# Side-chain swaps in a nanobody directed at the UPF0248 protein KEJ44_08305

The surface covered by the nanobody combined an exposed tryptophan and neighbouring prolines, glycine-containing loops with accessible backbone, and a patch of histidine and arginine side chains. It belonged to the UPF0248 protein KEJ44_08305 of a Candidatus Bathyarchaeota archaeon, and the sequence used may represent one domain of that protein. All structures and binding outcomes described here came from computation, not experiment.

Target sequence: MKGHPLRALMNRLKWTEEDLSRFTIRYIHRGAPGDTREVDLSMVAKIGKGWFEIRGEEGSPIPFHRVLEVADSSTGMILWRRGGRQRIP

Starting nanobody (VHH, 116 residues): QVQLQESGGGLVQAGGSLRLSCVASGRTISTDFVVWFRQAPGKERKFVAAINEYETQYAESVKGRFTISRDNAKNTVHLQMNSLKPEDTAVYYCHSEDPDTLASYWGKGTQVTVSS

Residues were numbered sequentially along each chain, not by an antibody scheme. Every swap was made in the binder, and each variant was compared with the parent sequence, meaning the best design up to that point.

## 1. N52D and Q57F

The first variant changed two CDR2 residues that lay against the target's Trp51. Asn52 also hydrogen-bonded to the backbone of target Gly50, and Gln57 to target Glu53. Predicted binding was greatly reduced, and no reliable complex emerged. With a new charge and a bulky ring introduced together, the loss could not be assigned to either swap.

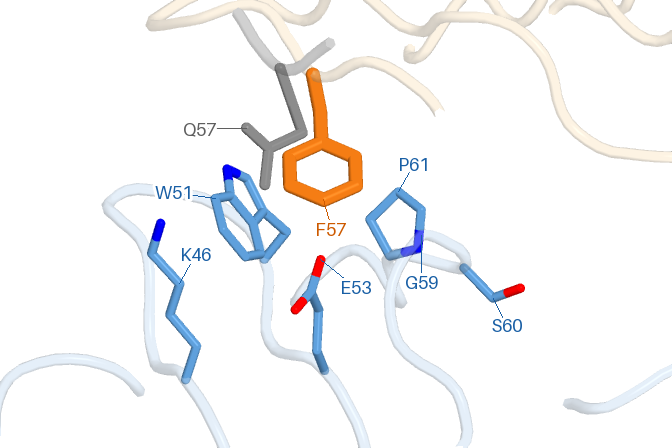
The Q57F swap near target Trp51, Glu53 and Pro61, with the old side chain in gray, the new one in orange and target residues in blue. Dashes in these pictures mark polar contacts in a single prediction; the description keeps to bonds found in a majority of the models.

## 2. D100M and L102E

In CDR3, Asp100 made a backbone hydrogen bond to target Arg82. Leu102 rested on target Ile28, His65 and Arg66, with a backbone hydrogen bond to Arg30. Swapping both left predicted binding essentially unchanged, so the parent stood.

Met100 kept the backbone bond, which needs no particular side chain. Glu102 held on to Ile28 and Arg30 and exchanged the other packing for a salt bridge with Arg82. The gain and loss may have offset each other.

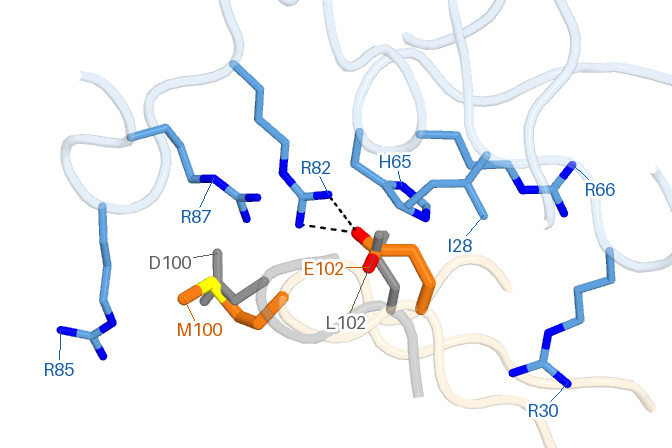
L102E and D100M beside target Ile28, Arg30, His65, Arg66 and Arg82.

## 3. P99F

Pro99 of CDR3 sat against target His65 and formed a backbone hydrogen bond to Arg82. With phenylalanine in its place, predicted binding was sharply reduced, and the nanobody could not be positioned with confidence. Proline restricts backbone rotation, so it may have held the loop in a shape that served both contacts.

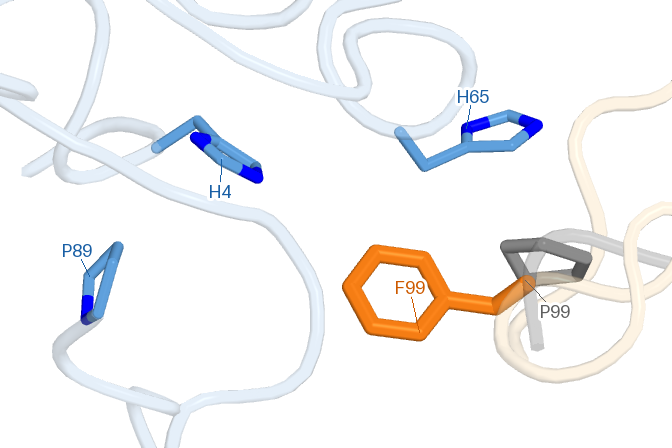
P99F with target His4, His65 and Pro89.

## 4. Q57L and D100I

Aliphatic side chains replaced Gln57, which touched target Trp51 and Glu53, and Asp100, whose backbone bonded to Arg82. Predicted binding stayed about the same, and neither swap was kept.

Leu57 gave up the hydrogen bond but packed against both Trp51 and Pro61, while Ile100 preserved the backbone bond. Neither original polar side chain therefore seemed essential.

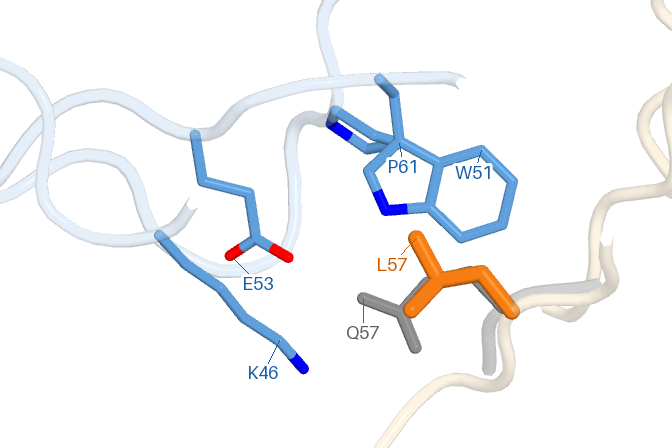
Q57L among target Lys46, Trp51, Glu53 and Pro61.

## 5. Y54P

Tyr54 of CDR2 spanned two target loops, touching Gly3 and His4 in one and Lys49 and Gly50 in the other. The proline variant showed greatly reduced predicted binding and had no dependable pose. Glycines leave the target's backbone open to a flat aromatic ring, and proline probably could not cover that area. It may also have distorted CDR2.

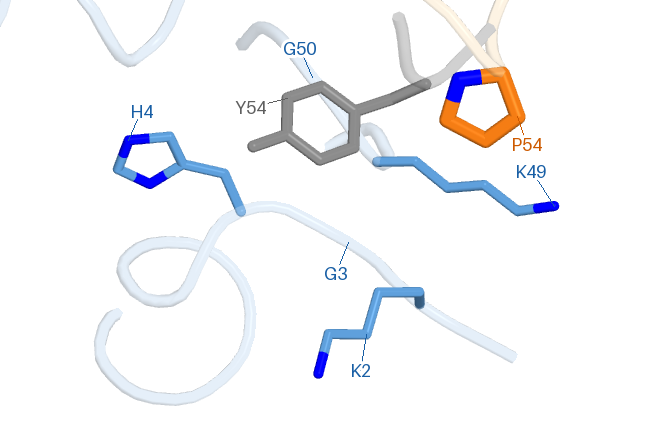
Y54P, overlaid on the parent's pose, with target Gly3, His4, Lys49 and Gly50.

## 6. T31K and Q57F

This variant paired a swap at Thr31 of CDR1, which had no consistent target contact, with one at Gln57, the partner of target Trp51 and Glu53. Predicted binding was reduced.

Lys31 likewise made no lasting contact, and Phe57 packed on Trp51 and Pro61. Leu57 had reached the same residues without a penalty, so the contacts did not explain the decline. The ring's bulk, or a positive charge brought toward a basic surface, might have contributed.

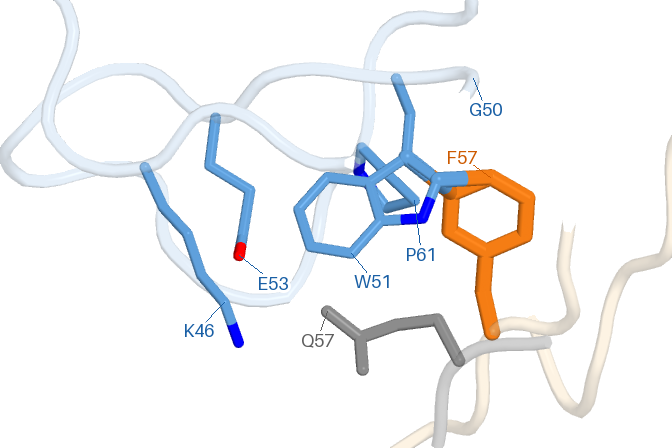
Q57F next to target Trp51, Glu53 and Pro61.

## 7. E55Q

Glu55 of CDR2 hydrogen-bonded to the backbone of target Lys49 and Gly50 and packed against Lys49 and Trp51. Exchanging its carboxylate for an amide reduced predicted binding.

Gln55 retained the hydrogen bonds and the Trp51 contact but no longer lay against Lys49. Because the two side chains are similar in size, the negative charge probably mattered, either by strengthening the backbone bonds or by attracting the lysine.

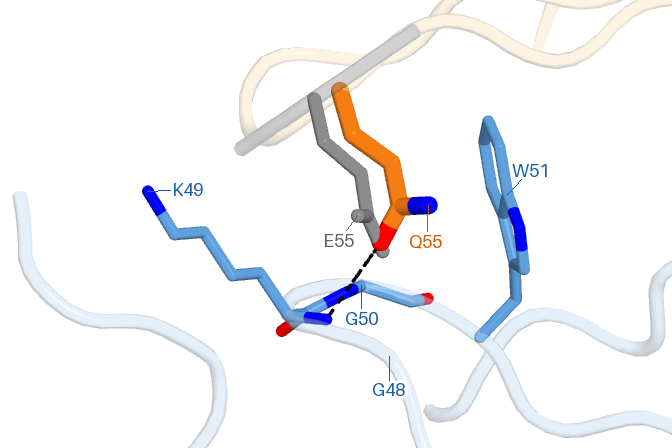
E55Q beside target Gly48, Lys49, Gly50 and Trp51.

## 8. D100E and L102V

Asp100, linked through its backbone to target Arg82, was lengthened by one carbon. Leu102, which contacted Ile28, Arg30, His65 and Arg66, was shortened by one. Predicted binding improved, and this variant became the parent sequence.

Glu100 kept the Arg82 bond, and Val102 kept only the Ile28 packing and the backbone bond to Arg30. A shorter list of contacts did not account for the gain. The longer acid may have suited the nearby arginines, or valine may have fitted more easily, but neither swap was tested alone.

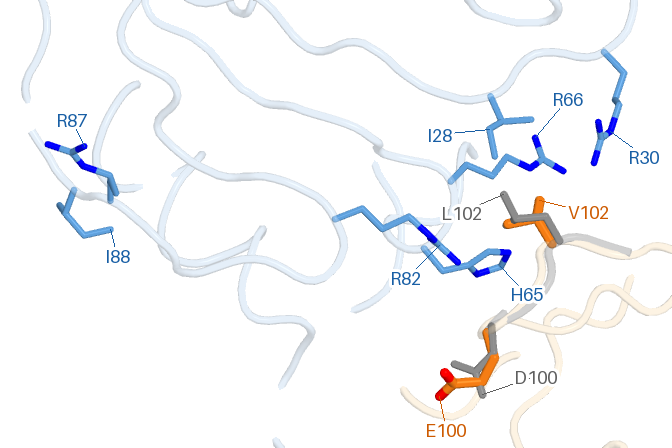
L102V and D100E with target Ile28, Arg30, His65, Arg66 and Arg82.

## 9. D98G and V102M

Asp98 of CDR3 only grazed target His65, while Val102 met Ile28 and Arg30. Their joint replacement made no appreciable difference to predicted binding, and the parent was retained.

Gly98 remained marginal to the interface. Met102 spread across Ile28, His65, Arg66 and Arg82 but lacked the Arg30 bond. Wider packing thus brought no net benefit, although added flexibility from the glycine could have masked one.

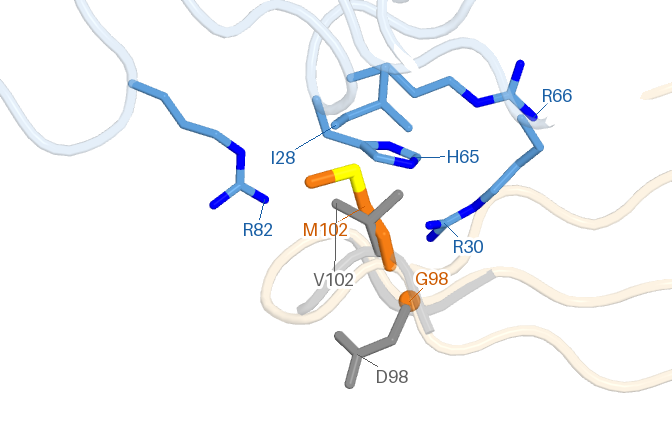
V102M and D98G near target Ile28, Arg30, His65, Arg66 and Arg82.

## 10. F33W and N52M

Phe33 of CDR1 packed against target Trp51, Pro63 and His65, and Asn52 contacted Gly50 and Trp51. When both were enlarged, predicted binding was strongly reduced and no trustworthy pose was found. Crowding around Trp51 was a plausible cause, though either swap could have been responsible.

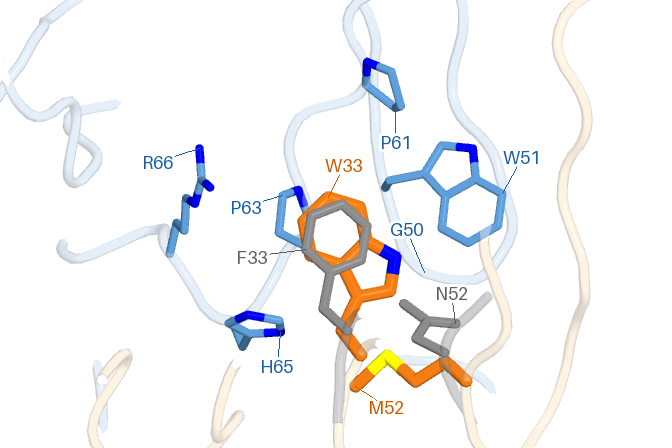
F33W and N52M around target Gly50, Trp51, Pro63 and His65.

## 11. A50W and N52V

Ala50 of CDR2 presented its methyl group to target Trp51, alongside Asn52 with its bond to Gly50. The double swap greatly reduced predicted binding and left the binding mode uncertain. An indole may not have fitted where a methyl already reached the target, and valine could not offer asparagine's polar group. This variant did not separate the two effects.

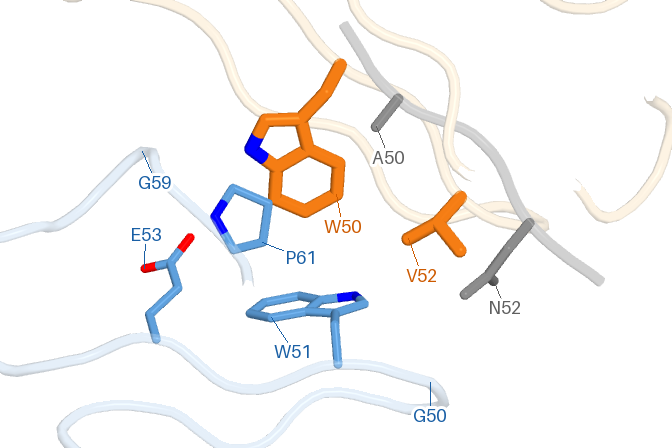
A50W and N52V with target Gly50, Trp51 and Pro61.

## 12. Y54W and Q57G

Tyr54, lying across target Gly3, His4, Lys49 and Gly50, received a larger ring, while Gln57 lost the side chain that met Trp51 and Glu53. The result was improved predicted binding, and both swaps passed into the parent sequence.

Trp54 covered the same residues as tyrosine, and Gly57 scarcely reached Trp51. Elsewhere, binder Phe33 gained contact with target Pro61, and Glu55 added packing on Gly50 and a hydrogen bond to the Trp51 backbone. Val102 lost its bond to Arg30. The broader ring, the room freed at position 57, or both may have let the nanobody settle more favorably.

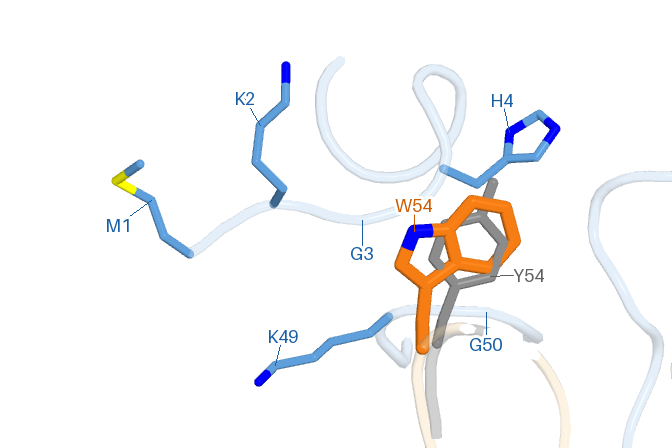
Y54W against target Gly3, His4, Lys49 and Gly50.

## 13. N52D

Asn52, which bonded to the backbone of target Gly50 and packed on Trp51, was now changed on its own. Predicted binding was improved, and Asp52 was carried forward.

The aspartate kept the Trp51 contact but not the hydrogen bond, and Glu55 lost the contacts it had just gained. These changes did not explain the benefit, although a negative charge near target Lys49 might have helped. The same swap had accompanied a large loss in the first variant, which suggested that its effect depended on its neighbours at positions 54 and 57.

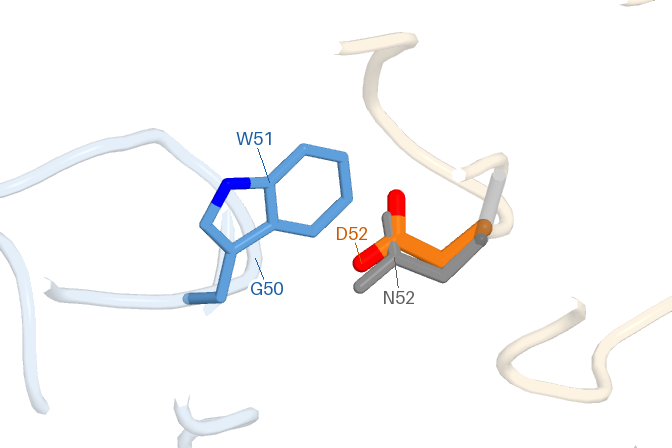
N52D beside target Gly50 and Trp51.

## 14. A50W

Ala50, in contact with target Trp51, was swapped with no accompanying change. Predicted binding was severely reduced, and the model gave no credible complex. Tryptophan here was thus sufficient to disrupt the predicted interface, most likely because there was too little room beside the target's own indole.

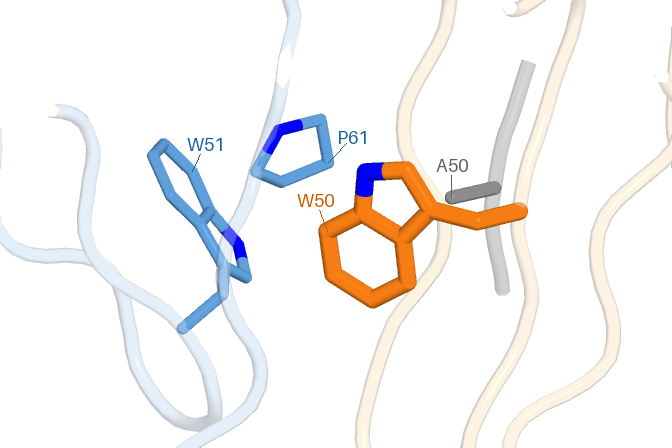
A50W with target Trp51 and Pro61.

## 15. W54N and P99S

Small polar residues replaced Trp54, which covered target Gly3, His4, Lys49 and Gly50, and Pro99, which engaged His65 and Arg82. This pair greatly reduced predicted binding, with no well-defined pose remaining. Their separate contributions were unknown, but the result agreed with the earlier single swaps, which pointed to an aromatic ring at 54 and a constrained backbone at 99.

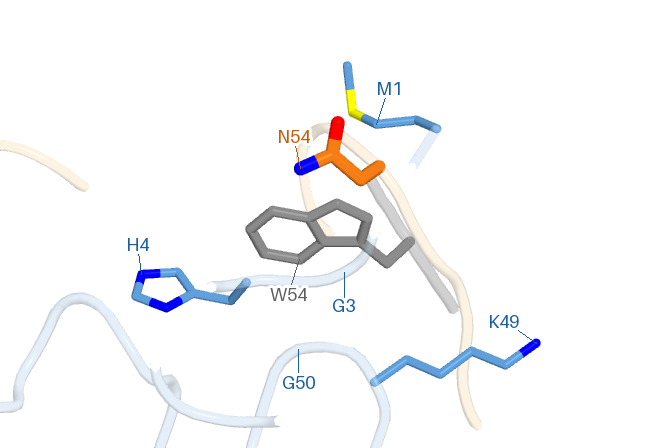
W54N near target Gly3, His4, Lys49 and Gly50.

## 16. F33L

In the parent sequence, Phe33 touched target Trp51, Pro61, Pro63 and His65. Leucine at this position left predicted binding much reduced and the pose unresolved. Hydrophobicity alone was apparently insufficient, and the flat phenyl ring probably matched this cluster of target rings better than a branched chain.

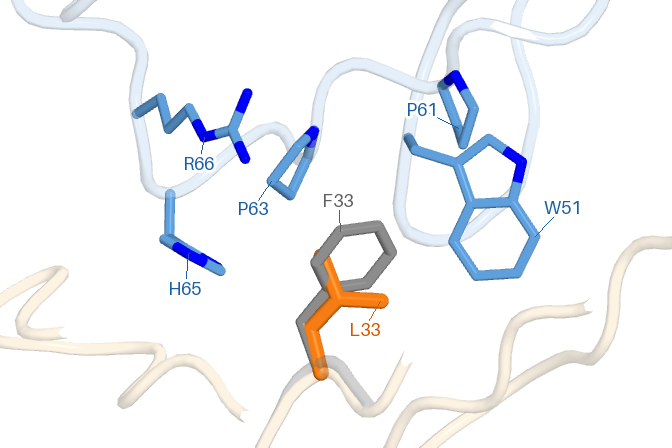
F33L, overlaid on the parent's pose, with target Trp51, Pro61, Pro63 and His65.

## The final design and the preferences of the target

The best design was variant 13, which carried N52D, Y54W, Q57G, D100E and L102V. Its predicted binding was greatly improved over the start, and its interface was modelled with confidence.

Final sequence: QVQLQESGGGLVQAGGSLRLSCVASGRTISTDFVVWFRQAPGKERKFVAAIDEWETGYAESVKGRFTISRDNAKNTVHLQMNSLKPEDTAVYYCHSEDPETVASYWGKGTQVTVSS

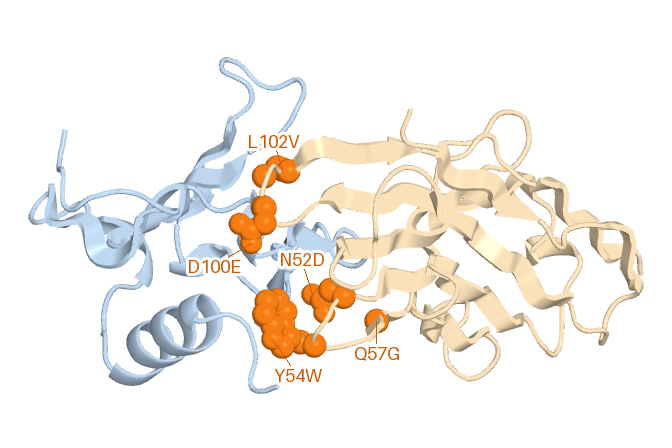
The whole final complex, with the target in pale blue, the binder in pale orange and side chains that differ from the start as orange spheres.

The predictions favored a close fit around target Trp51, with phenylalanine at binder position 33, a small residue at 50 and, alongside Trp54 and Gly57, aspartate at 52. Framework Phe47, which was never varied, packed on target Gly59 and Pro61. Across the target's glycine-containing loops, they favored a broad aromatic ring at 54 and glutamate at 55.

In CDR3, the predictions favored keeping Pro99 against target His65. The untested Glu97 supplied a hydrogen bond to His65 and a salt bridge to Arg66. Positions 100 and 102 were more permissive, with glutamate and valine the preferred pair.

The changes to avoid, according to the predictions, were bulk at 50, loss of the aromatic ring at 33 or 54, neutralization of Glu55 and replacement of Pro99. Phenylalanine at 57 was also suspect, although it was only tested alongside other swaps.